Side-chain changes in a minibinder against a bacterial Thg1 family protein

An exposed β-strand poses two chemical problems for a binder: its backbone needs hydrogen-bond partners, and the surrounding side chains need neighbours of suitable shape and polarity. This site, on a bacterial tRNA(His) guanylyltransferase of the Thg1 family, consisted of a tyrosine-rich strand flanked by helices bearing both oily and charged groups. The starting 63-residue binder paired its first strand with that strand and laid a helix alongside.

Target sequence: MKFEEIEAVMRKNESLSEQYILPENFIIVRLDGRGFTKLTKEKLSLEKPFDLKFSQAMIDTTKHLFTIGFRVLYGYTQSDEISLLIHKDDQTFSRKVRKINSVLAGEASAFFSLQFQEICVFDCRTISIPNREMIADYFAGDRKIPTEIPFLPIVTGR

Starting binder: QERVFILINLDDEDEEIYELLLELIRQIVERIIESSGGKVREIKIEFEEENGGRYIQVIFEVR

Here is the predicted structure of the unmutated complex.
């Protein structure tokens, strides 16, 4: 098998798993602190000054995420969760779900961890939102991602 | 002590987005005030200018 043929197969296999945020849809990003959600809150609540350090670190991490290259419009944090709203016209990473998730989770985890000198990990997921009313429902409601919102990846290789 | 933090980018010049962001601010503030039942200890609303960007920052301290 020629090197060029191997490359083509590898690129095809990678592209088959690639998902994209629909054009013209807003992007809601949700990051959750993993492995430290309850334990960290329980430990921090036992140490008042450290508890304030925890919430400040969440705030600072949220602010940091506005600075890394996405067109972030709105950020929200409470407890161990961060939510972001990214503009419908943002083209960062060609709107690849994989890259958006990995970069944002990586940035949040690294930035937050440096403030405690401990390994603190966030996961990240993205939801494609087609209209402004659904955005308000997410941020003003209970922050649940509506299950009826279609996640329709564009698999045409764009 | 629990805090809710909101940050809103004011420099996006899409007028349609500006109206969305103003509506979000109003709805979130109303929701937090209503759901707290008067347990909000402090609300800070600040305009910030950092690194050429303009933002609204809202912090609620509950209990």
């Amino acid at each position: 098998m020629k090197f060029e043929e191997i490359e083509a197969v590898m690129r095809k296999n990678e592209s088959l798993s690639e998902q994209y945020i629909l054009p013209e849809n807003f992007i809601i990003v949700r990051l959750d602190g993993r492995g430290f959600t309850k334990l960290t809150k329980e430990k921090l609540s036992l140490e008042k000054p450290f508890d304030l350090k925890f919430s400040q670190a969440m705030i600072d991490t949220t602010k940091h995420l506005f600075t890394i290259g996405f067109r972030v419009l709105y950020g929200y944090t409470q407890s161990d969760e961060i939510s972001l709203l990214i503009h419908k016209d943002d083209q960062t990473f060609s709107r690849k779900v994989r890259k958006i998730n990995s970069v944002l989770a990586g940035e949040a985890s690294a930035f937050f961890s440096l403030q405690f000198q401990e390994i603190c990990v966030f996961d990240c997921r993205t939801i494609s939102i087609p209209n402004r009313e659904m955005i308000a429902d997410y941020f003003a409601g209970d922050r649940k991602i509506p299950t009826e919102i279609p996640f329709l990846p564009i698999v045409t290789g764009r | 002590q629990e805090r809710v933090f909101i940050l809103i980018n004011l420099d996006d010049e899409d007028e349609e987005i500006y109206e969305l962001l103003l509506e979000l601010i109003r709805q979130i503030v109303e929701r937090i005030i209503e759901s707290s039942g008067g347990k909000v200890r402090e609300i800070k609303i600040e305009f910030e200018e950092e690194n050429g960007g303009r933002y609204i920052q809202v912090i609620f301290e509950v209990r």

All structures and binding effects described here, however plausible, were predicted rather than measured. Each design was made from, and compared with, the best one so far, called the reference. Mutations always refer to the binder.

Design 1. L20F increased predicted affinity and was carried forward. In the binder's helix, leucine had packed against target R132; phenylalanine also reached I135 and A136. The broader ring probably covered more of this helix's nonpolar surface, outweighing two contacts lost elsewhere.

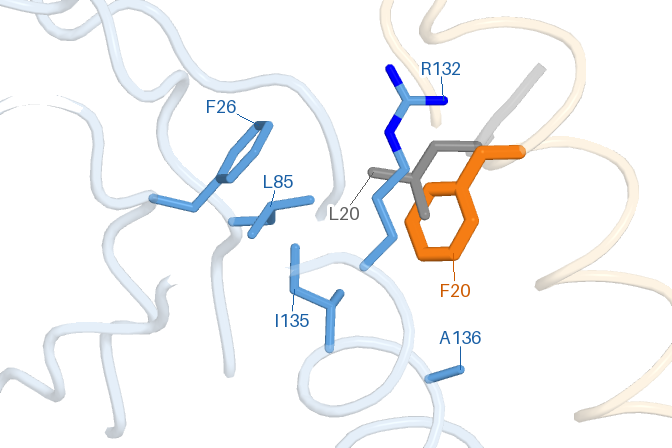
L20F beside target R132, I135 and A136, with the old side chain gray, the new one orange and target residues blue. Throughout, dashed lines are the polar contacts of just the one model drawn; some don't hold up in repeat predictions, and the text doesn't count them.

Design 2. With E2M, F5L and L7V in the first strand, predicted affinity was lower. M2 traded a hydrogen bond to the backbone of target S79 for packing on Q78. Both smaller residues, L5 and V7, kept their backbone pairing but lost contact with target K63. Thinner packing may have mattered, although no single mutation could be blamed.

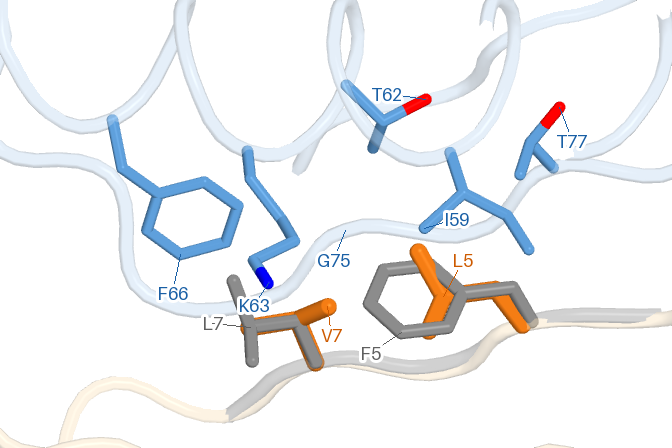
F5L and L7V near target I59, T62, K63 and F66.

Design 3. I25V left predicted affinity essentially unchanged and was not kept. Both side chains at this helix position only grazed target Y74, so the missing methyl group had little to contribute.

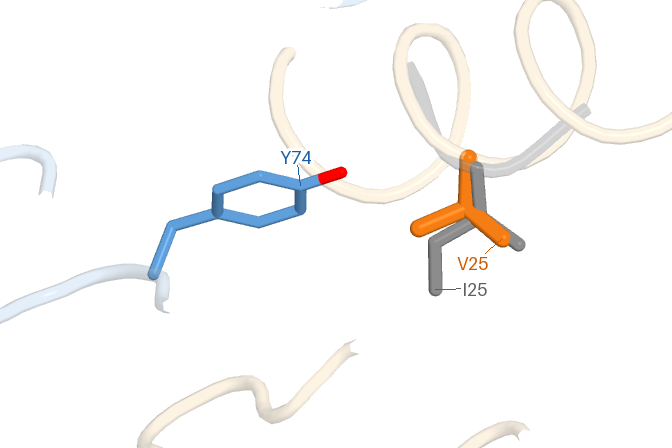
I25V and target Y74.

Design 4. F5E decreased predicted affinity sharply. Phenylalanine had extended from the strand onto target I59, T62, K63 and T77, whereas glutamate reached only I59 and T77. Placing a carboxylate in this largely nonpolar patch probably added a desolvation cost to the lost packing. Binder R3 also lost its hydrogen bond to target Q56.

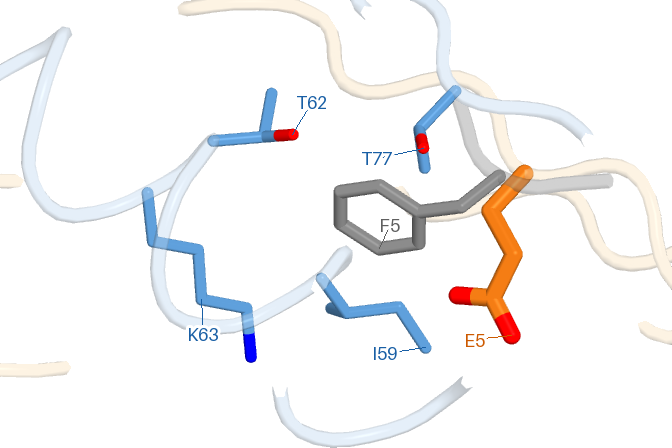
F5E among target I59, T62, K63 and T77.

Design 5. F5I was inferior by the score. Isoleucine lost the same contacts as glutamate, with target T62 and K63, and the bond from binder R3 to target Q56 again disappeared. The milder penalty suggested that charge had been part of glutamate's problem, but that a smaller hydrophobe could not simply replace the ring in this setting.

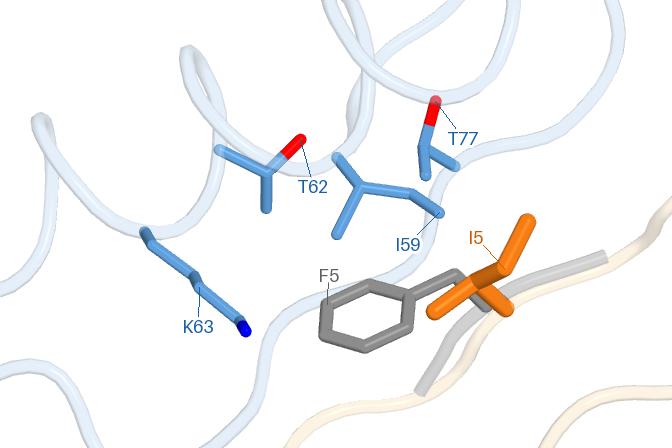
F5I among target I59, T62, K63 and T77.

Design 6. Together, D12N, E16R and Q57E lowered predicted affinity. In the binder's loop, neutral N12 gave up aspartate's salt bridge to target R71 and its packing on L73, while nearby D14 lost target H87. R16 kept a backbone hydrogen bond to target R132. E57 turned a hydrogen bond with target K63 into a salt bridge, apparently too little compensation.

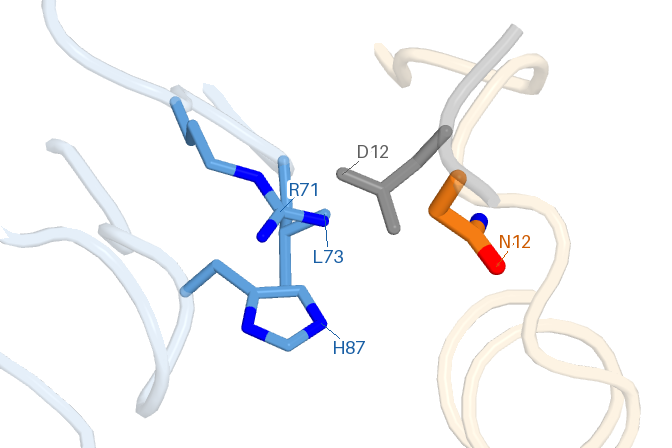
D12N near target R71, L73 and H87.

Design 7. Predicted affinity rose with V4I and L7Y, and both entered the reference. These strand residues kept their partners: target Y76 and Q78 for I4, and K63 and F66 for Y7. Binder E48 gained a salt bridge to target K63, though that had also appeared in inferior designs. The larger side chains may have filled the same spaces better, but their contributions were not separated.

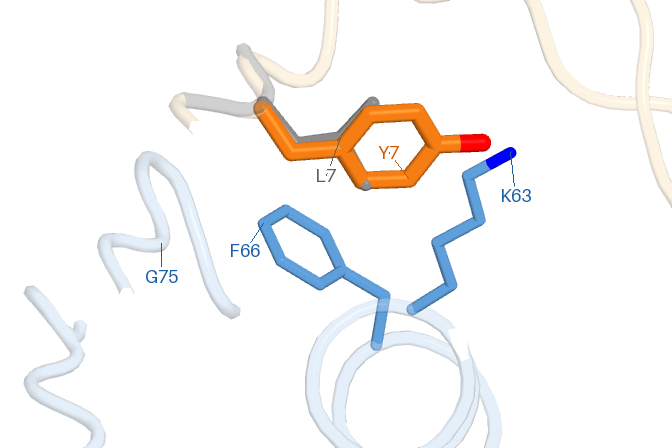
L7Y beside target K63, F66 and G75.

Design 8. I17L made no appreciable difference to predicted affinity, so isoleucine stayed. This helix residue still packed on target F26 but exchanged L73 for R132, suggesting that the patch accepted either branched shape.

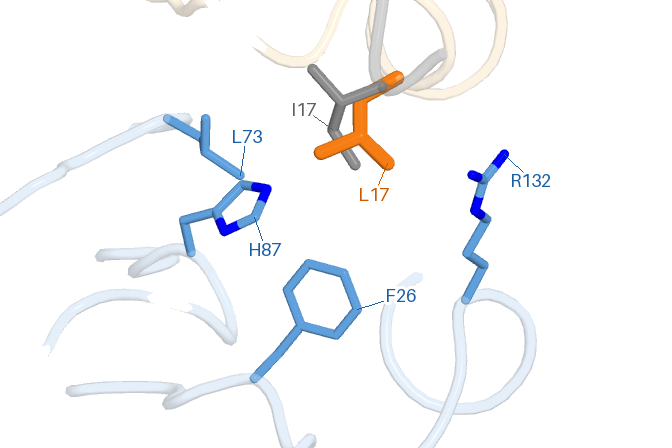
I17L among target F26, L73, H87 and R132.

Design 9. Q1N, Y7M and D12N decreased predicted affinity. The terminal residue barely reached target D51 in either form, and M7 retained tyrosine's partners. N12, however, lost target R71 and L73, and binder D14 again let go of H87. The recurrence implicated the loop's aspartate, although D12N was never tested alone.

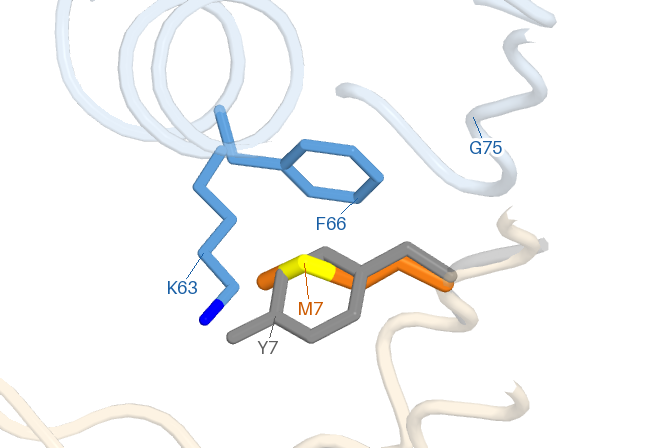
Y7M beside target K63, F66 and G75.

Design 10. The helix mutations I17H, F20L and S35E gave a lower predicted affinity. The more polar H17 kept target L73 but lost F26. L20 still touched target R132 and I135 with a smaller side chain, and position 35 stayed clear of the target. Poorer nonpolar coverage was a likely cause, consistent with design 1.

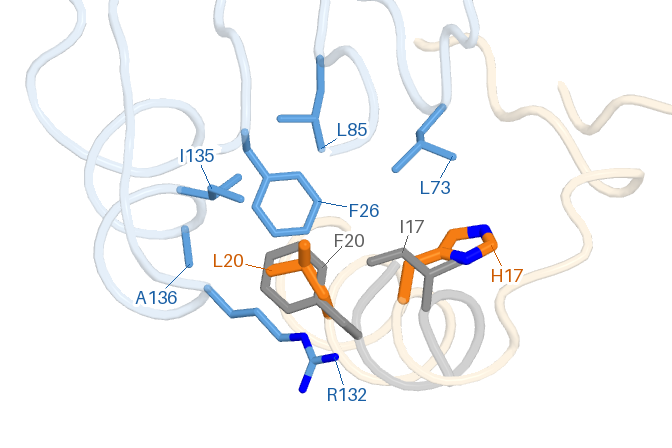
F20L and I17H near target F26, L73, R132 and I135.

Design 11. R3M, F5G and L24A left predicted affinity about level and were not adopted. G5 retained only its backbone pairing with target T77, and A24 in the helix lost Y74. M3 replaced arginine's side-chain hydrogen bonds with packing on target L52, S55 and Q56, while binder D14 gained a salt bridge to target R132. Such gains may have offset the missing ring. The contacts did not fully explain the result, but F5 was evidently dispensable in this combination.

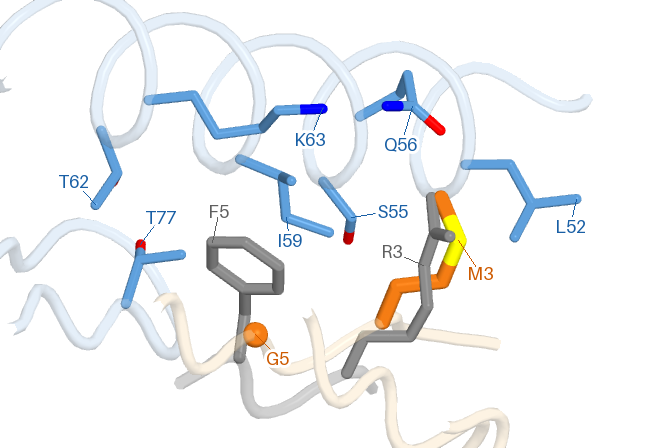
R3M and F5G near target L52, S55, Q56, I59 and T77.

Design 12. The combination of I4T, F20L and I28V was inferior by the score. T4 kept its strand packing and added a hydrogen bond to target Q78. In the helix, L20 exchanged target I135 for F26, and the shorter V28 lost Y74. Binder D14 also lost target H87. Since F20L reversed an earlier gain, it probably accounted for some of the decline.

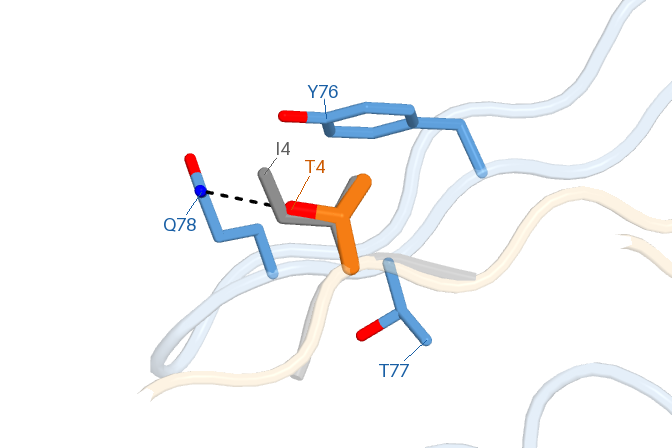
I4T beside target Y76, T77 and Q78.

Design 13. Predicted affinity fell with R3K and N51E. Arginine in the strand had hydrogen-bonded to target S55, Q56 and the backbone of L52; lysine made only glancing contacts. The loop mutation N51E removed a faint contact with target T67, and binder N9 lost two contacts. Positive charge alone seemed insufficient at position 3, where lysine offered neither arginine's hydrogen bonds nor methionine's packing.

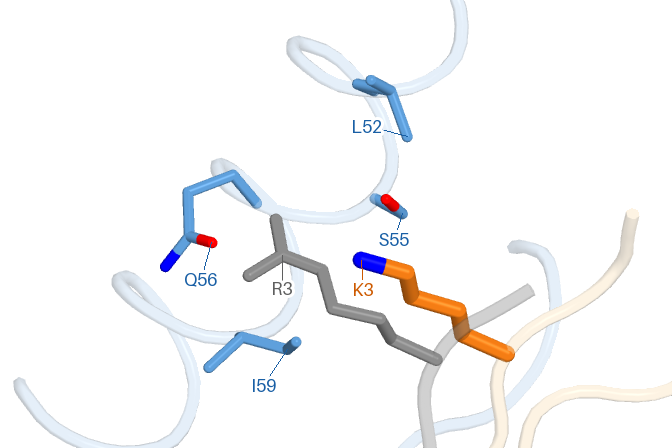
R3K near target L52, S55, Q56 and I59.

Design 14. N9D, I28H and S35K gave a higher predicted affinity, and all were carried forward. Isoleucine had packed on target Y74, F139 and A140. H28 kept the latter two, added Y76, and hydrogen-bonded to Y74 and the backbone of F139. A ring with polar nitrogens suited this aromatic patch and was the likeliest source of the gain, though it was not isolated. D9 kept its strand pairing but lost a hydrogen bond to the backbone of target V72 and packing on L73; K35 made no lasting contact.

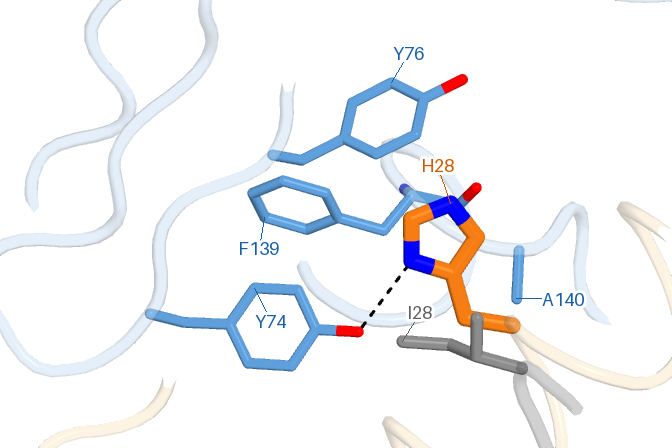
I28H among target Y74, Y76, F139 and A140.

Design 15. With E2N, predicted affinity held steady and the reference stood. The shorter side chain lost its hydrogen bond to target Q78, which suggested that this bond near the binder's terminus was worth little.

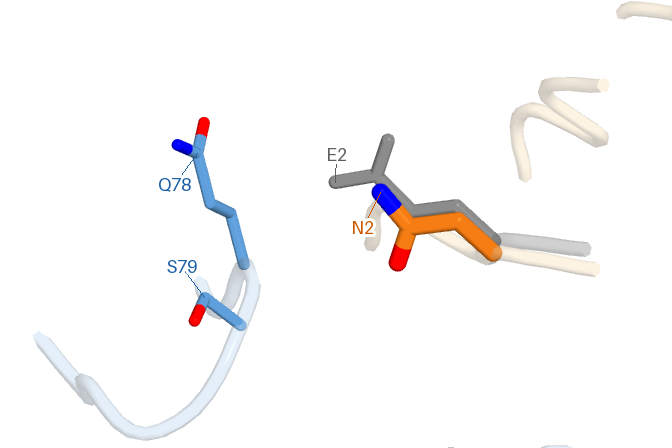
E2N near target Q78 and S79.

Design 16. E13N was comparable by the score and was set aside. Both residues only brushed target R71, so this loop charge, unlike that of binder D12, had no salt bridge to lose.

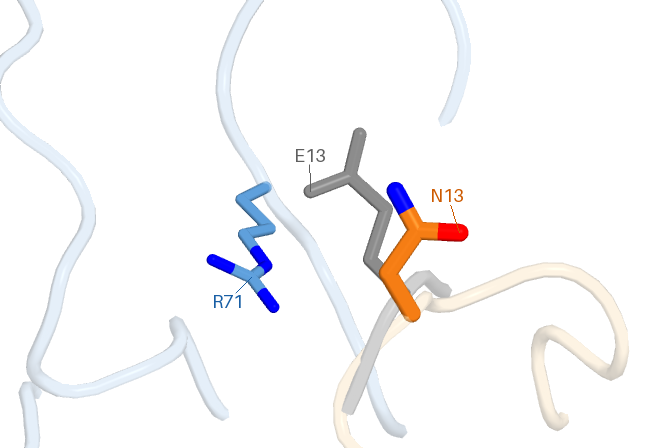
E13N and target R71.

Design 17. E2R, R31N and E34K had little net effect on predicted affinity and were not retained. R2 lost the hydrogen bond to target Q78. In the helix, N31 kept its packing on target A140 and added a hydrogen bond to that residue's backbone, while position 34 remained without a steady partner. These peripheral positions appeared tolerant.

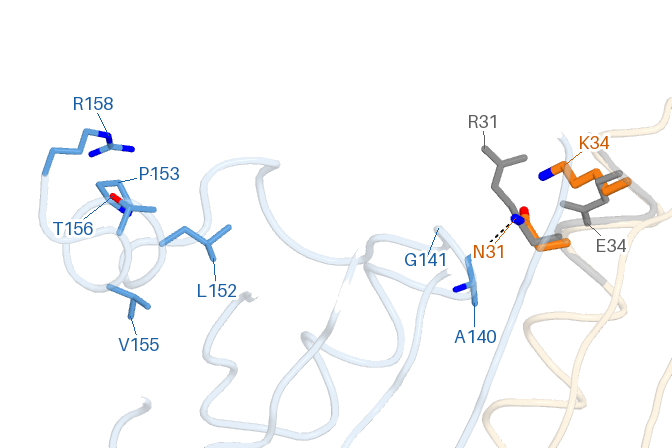
R31N and E34K near target A140, G141 and R158.

Design 18. F5M, I6R and E16P caused a large decrease in predicted affinity. The binder shifted on the target, and M5 lost all of phenylalanine's contacts, including the backbone pairing with target T77. R6 still packed on target Y74 and P16 made a backbone hydrogen bond to R132, but binder R3 lost its bonds to target L52 and S55. Disrupted strand pairing probably contributed, though which mutation moved the binder was unclear.

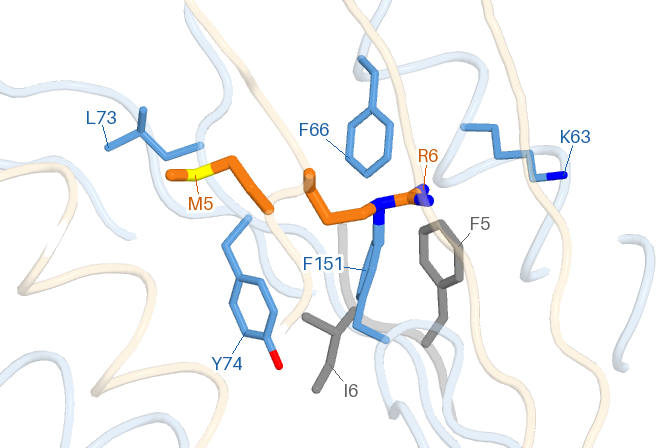
F5M and I6R near target K63, F66 and Y74, with the old binder laid onto the new pose.

The best binder overall was design 14, carrying V4I, L7Y, N9D, L20F, I28H and S35K. It was far superior to the start by the score, and its interface was predicted with confidence.

Final binder: QERIFIYIDLDDEDEEIYEFLLELIRQHVERIIEKSGGKVREIKIEFEEENGGRYIQVIFEVR

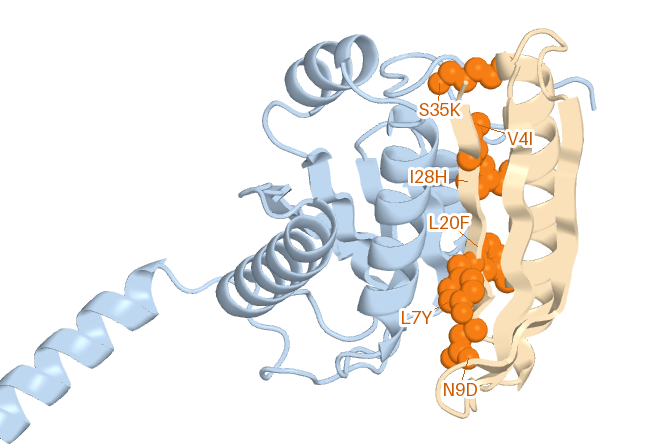
The final complex, with the target pale blue, the binder pale orange and side chains that differ from the start as orange spheres.

The predictions favored a binder whose positions 5, 7 and 9 paired backbones with target T77, G75 and L73. Along that strand, they favored phenylalanine at 5 against target I59, T62 and K63, tyrosine at 7 against F66 together with isoleucine at 4, and arginine at 3 for S55 and Q56. In the loop, they favored aspartate at 12 facing target R71. The helix did best with a branched hydrophobe at 17, phenylalanine at 20 over target R132 and I135, and histidine at 28 between Y74 and F139. Several of these preferences rested on combined mutations, while binder positions 2, 13, 25, 31 and 34 tolerated the changes tried. The predictions argued against a carboxylate at 5, a smaller residue there without compensating changes, lysine at 3, neutralizing D12, and anything that unpaired the strand.